A nanobody against a Sphingomonas sigma subunit

A phenylalanine sat on a helix of the target, flanked by leucine, isoleucine and methionine, and offered its flat, oily ring to a binder. The target was an RNA polymerase sigma subunit from Sphingomonas, or possibly one domain of it, and the binder was a 116-residue nanobody. Every structure and binding effect described here was computed, and none was measured.

The target sequence: MRCDPELRRIRRAIARLPHAQRMVFEAARFEDLKNEEIAERMGLEVAEVEALLVKALGSIFRVMDAPPRPWWRFW

The starting nanobody: QVQLQESGGGLVQAGGSLRLSCAASGNISSGYIMGWYRQAPGKEREFVAGIHQTLTFYADSVKGRFTISRDNAKNTVYLQMNSLKPEDTAVYYCAAVSLRNLRTYWGQGTQVTVSS

Folding the sequences together gives this model.
Amino acid sequence: MRCDPELRRIRRAIARLPHAQRMVFEAARFEDLKNEEIAERMGLEVAEVEALLVKALGSIFRVMDAPPRPWWRFW
Amino acid sequence: QVQLQESGGGLVQAGGSLRLSCAASGNISSGYIMGWYRQAPGKEREFVAGIHQTLTFYADSVKGRFTISRDNAKNTVYLQMNSLKPEDTAVYYCAAVSLRNLRTYWGQGTQVTVSS
């Protein structure tokens, strides 16, 4: 398997998102909806949608803090 | 494909301010999440701030002091850093994440040094 380790971590982070966070993230990712439209669809306040997105994006971005390392690491 | 070029780093006294720029060669519209990371000597790279469309989000350590923004006409993302502290010393990296395929793109980094 030659998947990029960073991509694998990102995919895992998405899979572990709580349901509401994942729904909001995927609406933003695949449906190009504005936060107001997502809020209407989900029966939430816009501030709640923004909080869910911040949590989802934060979870994804935190796994990006480990850059790839070559096998022949020189220490 | 996106190429990122950071600029604006330098040496600054504690309490000072600095603005970093990240110019992108591709369209960094709504299909990308843009962000800044930093790496201090002997530490792992850490998240600093991110922006998607108008939504901004920050690491707790910089909240209230740093502001991320972007100028779509210039295809550029900025990091305004105020009230700088010596612990903010690091190489700062611009990053982009494609929402479509989750591929990541990194700039080369720019050094920020905060002296006391």

Residues are numbered straight along each chain, without an antibody numbering scheme. That phenylalanine was the target's F61, and in the starting model it was surrounded by the binder's I33, Y37, F47, F57 and V97. The binder's CDR2 loop lay along the same helix, while CDR3 reached across to the target's L7, I10, I14, F25 and R29. Each mutant was built on the best design so far, called the parent, and compared with it.

Consider first T104H, in CDR3, which raised the predicted affinity over the starting design. Threonine had made a hydrogen bond to the target's E6 and rested against E6 and M64, and histidine, which can also donate to a carboxylate, did the same. The differences lay elsewhere: the binder's Y37 gained hydrogen bonds to the target backbone at R62 and M64, and its I33 reached the target's I60, while a little packing was lost at the target's V54 and R29. A small resettling of the interface may have been behind the gain. This mutant became the parent.

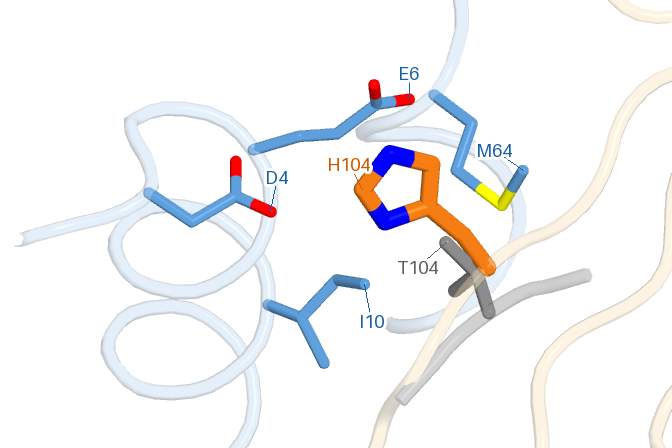
T104H beside the target's D4, E6, I10 and M64, with the old side chain in gray, the new one in orange and target residues in blue. Throughout, dashed lines are the polar contacts of just the one model drawn; some don't hold up in repeat predictions, and the text doesn't count them.

The F57Y mutant, in CDR2, showed a large loss in predicted affinity. The binder's phenylalanine had lain across the target's L57, G58 and F61, whereas tyrosine touched only F61, and the binder's Y37 lost its newly formed backbone bonds. A hydroxyl is costly to bury without a partner, and this close, nonpolar stretch of helix probably had no place for one. The parent was kept.

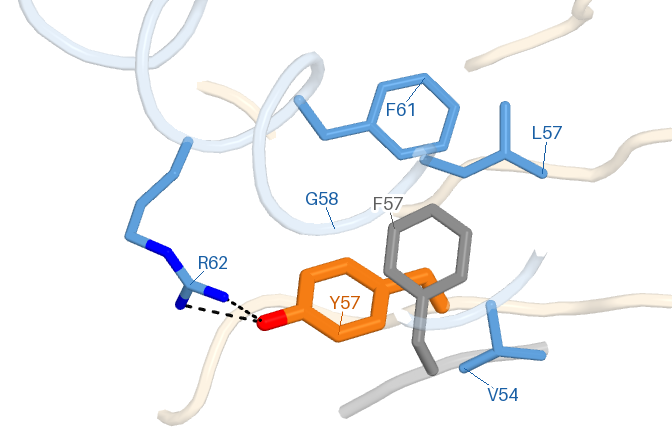
F57Y with the target's V54, L57, G58, F61 and R62.

Against the same parent, I33F in CDR1 came out worse in the prediction. Isoleucine had fitted against the target's L57, I60 and F61, but the larger phenylalanine met only F61. Here too the binder's Y37 let go of the backbone at the target's R62 and M64. Both side chains are hydrophobic, so shape was the likelier problem, and the mutation was dropped.

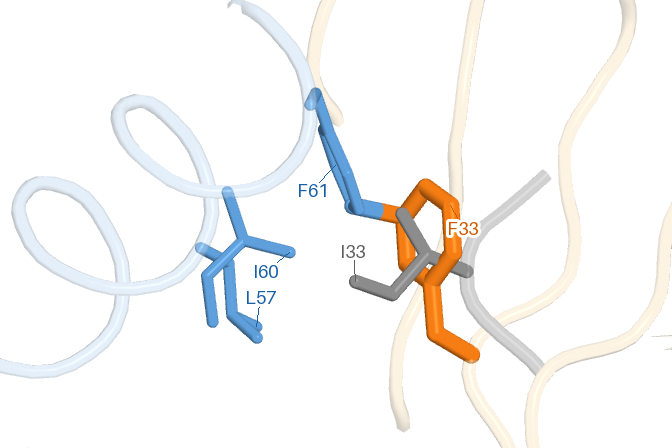
I33F with the target's L57, I60 and F61.

The combined effect of L55F in CDR2 and L102I in CDR3 was predicted to be strongly unfavorable. At binder position 55, the ring kept the target's E50 and V54 but lost L53. At position 102, isoleucine kept the target's I10, I14 and R29 and traded L7 for F25. The binder's Y58 also lost a backbone hydrogen bond to the target's R62. Either leucine may have suited its patch better than the replacement, but the blame could not be divided, and both leucines stayed.

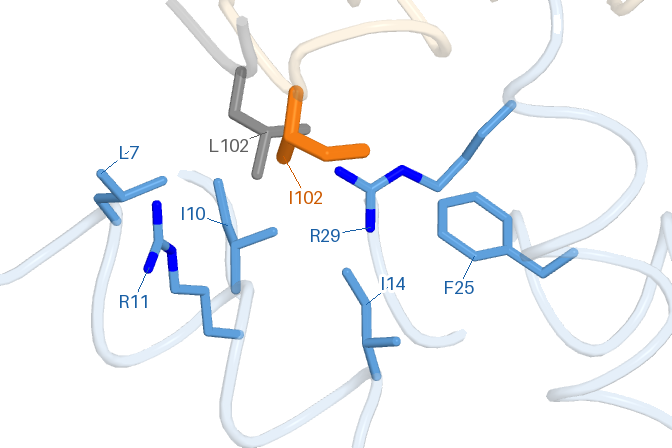
L102I, one mutation of the pair, with the target's L7, I10, R11, I14, F25 and R29.

Next to the parent, the V97I mutant was predicted to bind about equally well. In the parent this CDR3 valine sat among the target's I10, F61 and M64, and isoleucine kept those neighbors while also reaching I60. The pocket apparently had room for another carbon, though the added contact brought no clear benefit. Valine remained.

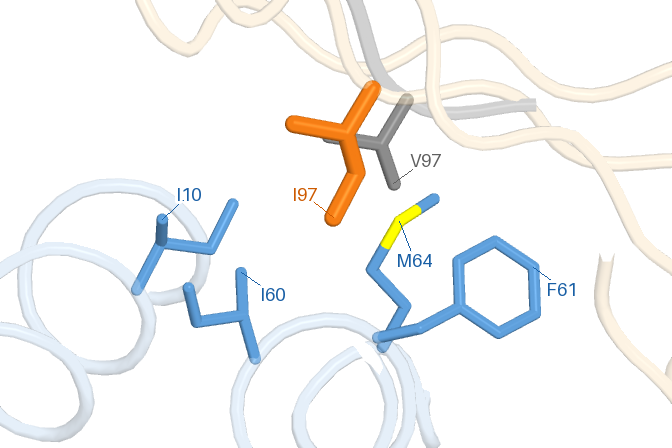
V97I with the target's I10, I60, F61 and M64.

There was reason to expect weaker binding from L55R. Leucine had rested on the target's E50, L53 and V54. Arginine might seem a natural partner for that glutamate, but it turned instead to make hydrogen bonds with the target's N35 and the backbone of the target's L33. The binder's R100 also lost its backbone bond to the target's R29. The new polar contacts probably did not repay the lost hydrophobic packing, and the mutant was set aside.

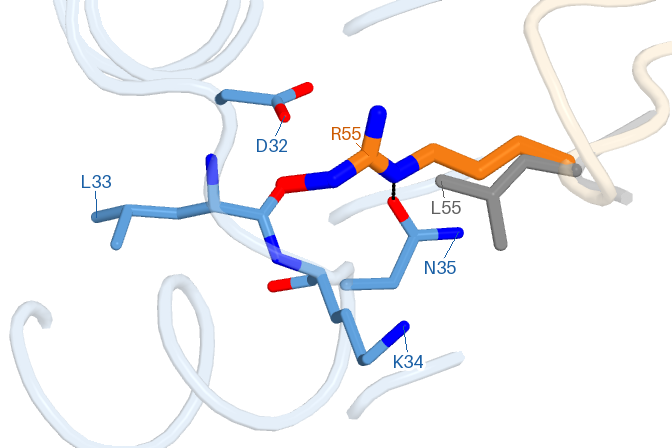
L55R near the target's D32, L33, K34 and N35, with the old binder laid onto the new pose.

With V97K, the computed affinity fell below the parent's. Lysine still touched the target's F61 and M64 and formed a salt bridge with D65, but it gave up I10. The nanobody shifted on the target, and its Y37 lost both its packing on F61 and its hydrogen bond to that residue's backbone. A charge in this oily pocket seemed to gain its partner at the expense of the central contacts. The parent stood.

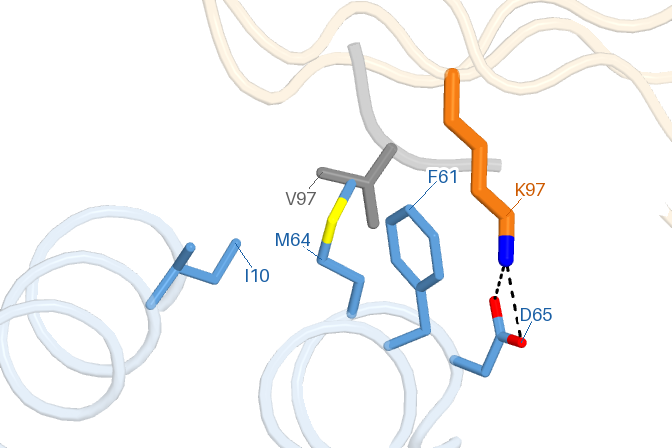
V97K with the target's I10, F61, M64 and D65.

The A95W mutant, at the base of CDR3, showed a steep drop in modelled affinity. Alanine's methyl group had sat directly against the target's F61. Tryptophan ended up on P67 and W71 in the target's tail, with the binder repositioned and its Y37 pulled off F61. There was most likely no room for so large a ring in the original arrangement, and alanine was retained.

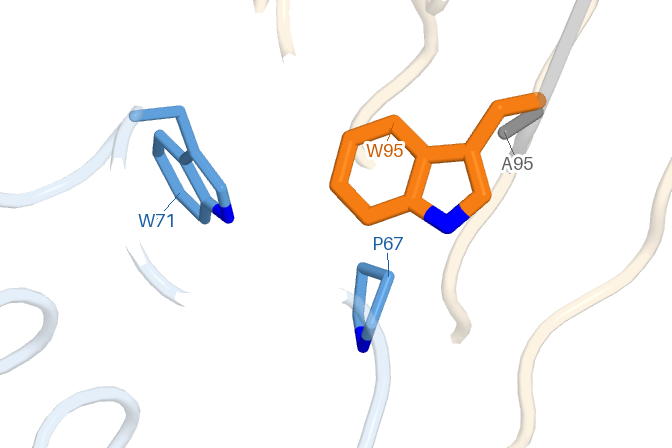
A95W with the target's P67 and W71, with the old binder laid onto the new pose.

H52W in CDR2 and V97L in CDR3, made together, came out ahead of the parent in the prediction. Histidine had touched only the target's L57, while tryptophan spread over A28, L53 and L57. Leucine at binder position 97 kept the target's F61 and M64 but lost I10. A broad ring covering more nonpolar surface is an appealing explanation, although neither mutation was tested alone, so the credit belonged to the pair. Both joined T104H in the new parent.

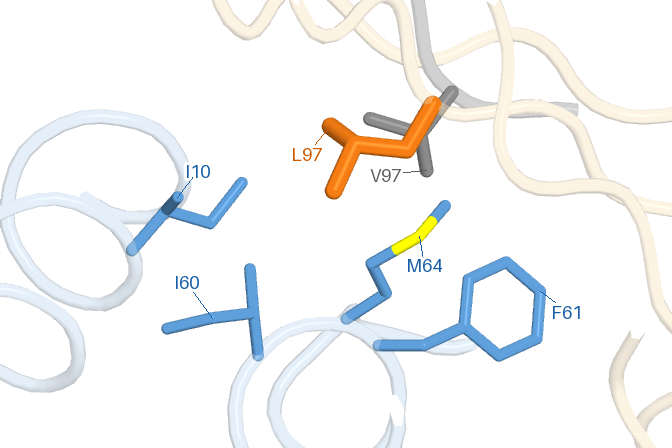
V97L, made alongside H52W, with the target's I10, I60, F61 and M64.

The predicted effect of A96K, in CDR3, was very unfavorable. Alanine had only grazed the target's M64, and lysine made no lasting contact with the target at all. The contacts did not explain so large a loss, though a long, charged side chain may have disturbed the base of the loop. It was not carried forward.

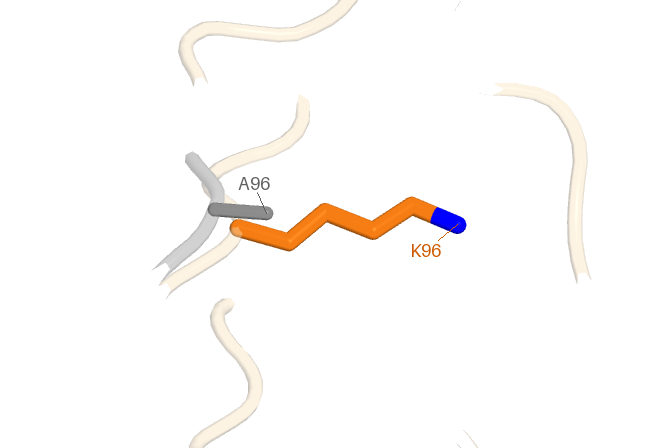
A96K, with no target residue close enough to be drawn.

Compared with the parent, H104T, which restored the starting residue, was predicted to bind better. In this parent the histidine still lay against the target's E6 and M64 but no longer made a hydrogen bond to E6, and threonine recovered that bond. Nearby, the binder's L97 moved from the target's F61 to I10, and its W52 lost touch with the target's L53. Since histidine had been preferred earlier, the better residue at 104 seemed to depend on the rest of the binder. The reversion was kept, leaving a parent with just H52W and V97L.

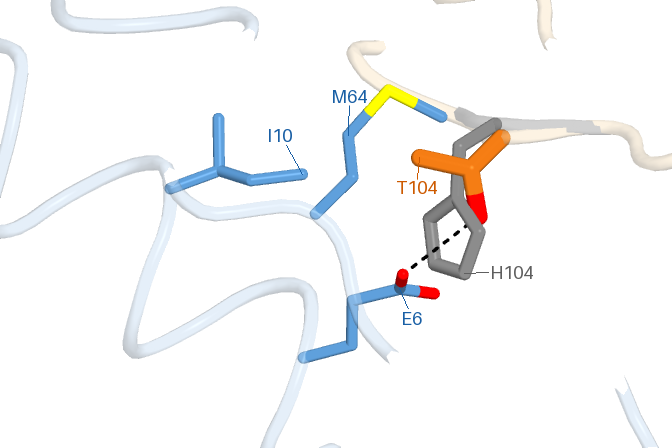
H104T with the target's E6, I10 and M64.

Much weaker binding was expected from L97F. Leucine had bridged the target's I10 and M64, whereas phenylalanine lay against F61 and M64. The binding pose moved, and the binder's Y37 lost its packing on the target's F61 along with its backbone bonds to F61 and R62. A pocket that had accepted valine, isoleucine and leucine was apparently too tight for a rigid ring. Leucine stayed.

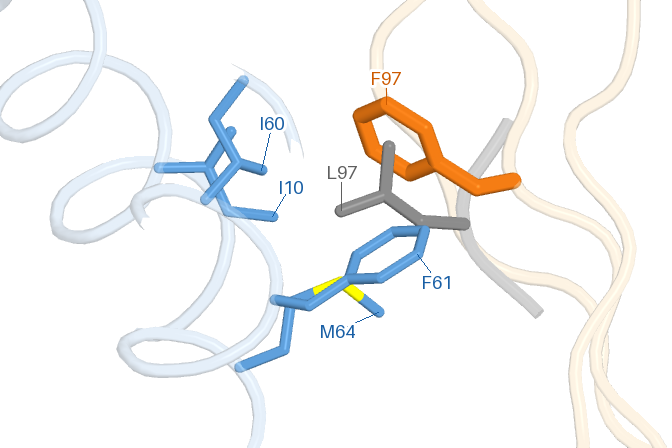
L97F with the target's I10, I60, F61 and M64.

Making A95G and R100V together in CDR3 lowered the predicted affinity. Glycine lacked the methyl group that had pressed on the target's F61, and it only brushed F61 and M64. At binder position 100, arginine and valine alike made scant contact with the target's R29. The lost methyl and glycine's added flexibility were plausible causes, but the pair could not rule out a cost from valine. Neither mutation was kept.

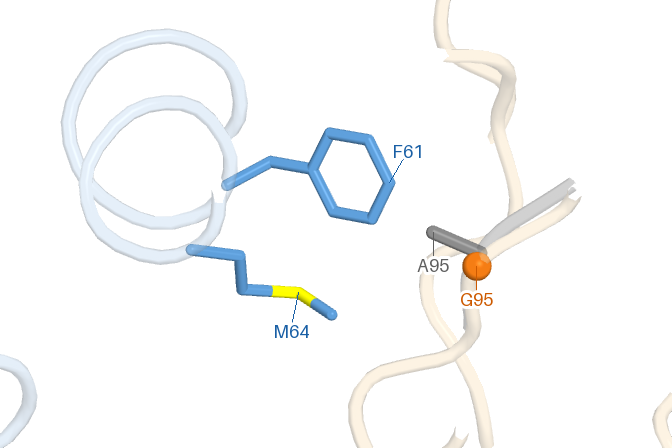
A95G, made alongside R100V, with the target's F61 and M64.

The R100N mutant showed no real change in predicted affinity. Like arginine, asparagine hardly reached the target's R29, so this side chain seemed to matter little to the interface. That added some suspicion to A95G in the previous pair, without proving it, since valine is quite unlike asparagine. The parent was unchanged.

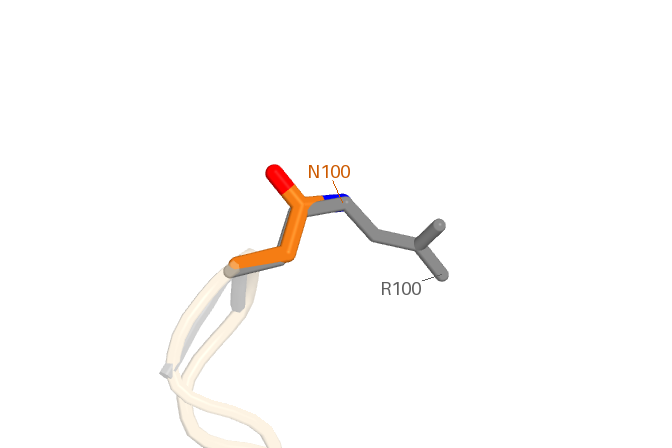
R100N, with no target residue near enough to be shown.

Y105F, at the end of CDR3, came out about level with the parent in the model. Both rings merely skimmed the target's M64, and the tyrosine hydroxyl had no evident job in the interface. Tyrosine was left in place.

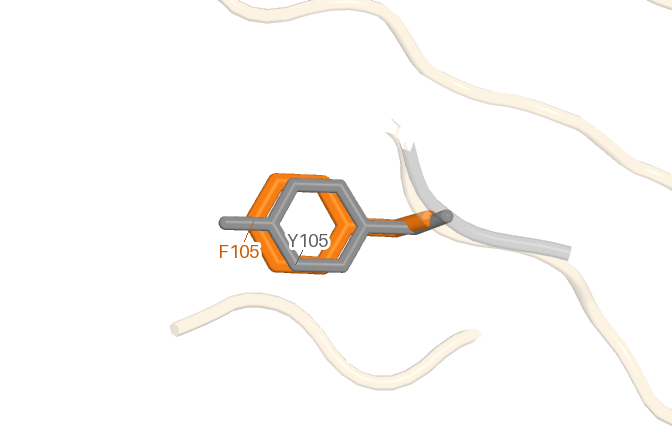
Y105F, with no target residue within drawing range.

The computed effect of I33L was unfavorable. Leucine kept the target's L57 and F61 and even added I60, but the binder's Y37 lost its packing on F61, and the binder's Y37 and Y58 both lost hydrogen bonds to the target's R62. New bonds toward the target's M64 and D65 apparently did not compensate. Together with I33F, this suggested that isoleucine's particular branched shape helped the neighboring contacts sit well. Isoleucine stayed.

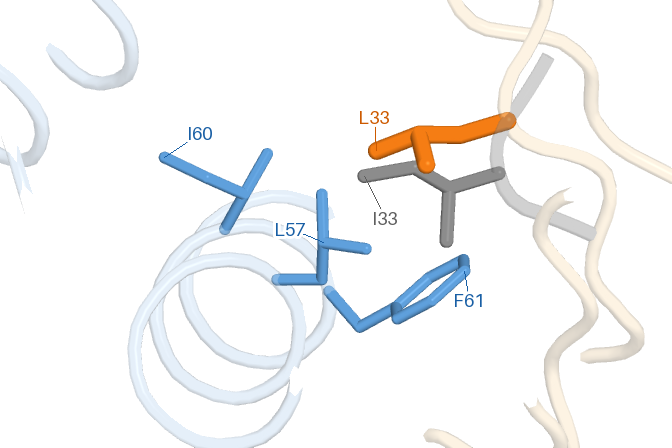
I33L with the target's L57, I60 and F61.

The best design overall was therefore the one carrying H52W and V97L, with threonine back at 104. It was predicted to bind far better than the starting nanobody, and its interface was modelled with confidence.

The final sequence: QVQLQESGGGLVQAGGSLRLSCAASGNISSGYIMGWYRQAPGKEREFVAGIWQTLTFYADSVKGRFTISRDNAKNTVYLQMNSLKPEDTAVYYCAALSLRNLRTYWGQGTQVTVSS

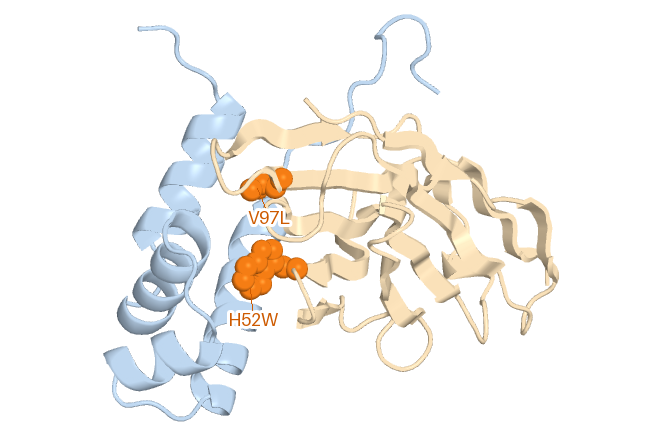
The whole final complex, with the target in pale blue, the binder in pale orange and the side chains changed by H52W and V97L as orange spheres.

What the predictions favored was a close hydrophobic fit around the target's F61, supplied by the binder's I33, Y37, F47, F57 and a small A95, with Y37 and Y58 making hydrogen bonds along that stretch of the target. They favored a medium aliphatic side chain at binder position 97, by the target's I10 and M64, and the best design paired leucine there with W52 over the target's A28 and L57. Leucines at binder positions 55, 99 and 102 covered the outlying patches around the target's V54, F25 and I14. Position 104 did best in the end with a threonine bonded to the target's E6, while 100 and 105 tolerated asparagine and phenylalanine respectively.

The predictions argued against large rings at binder positions 33, 95 and 97, a hydroxyl at 57, and positive charges at 55, 96 and 97. Even a new salt bridge or extra packing was a poor trade in these models when it came with Y37 losing its hold on the target's F61.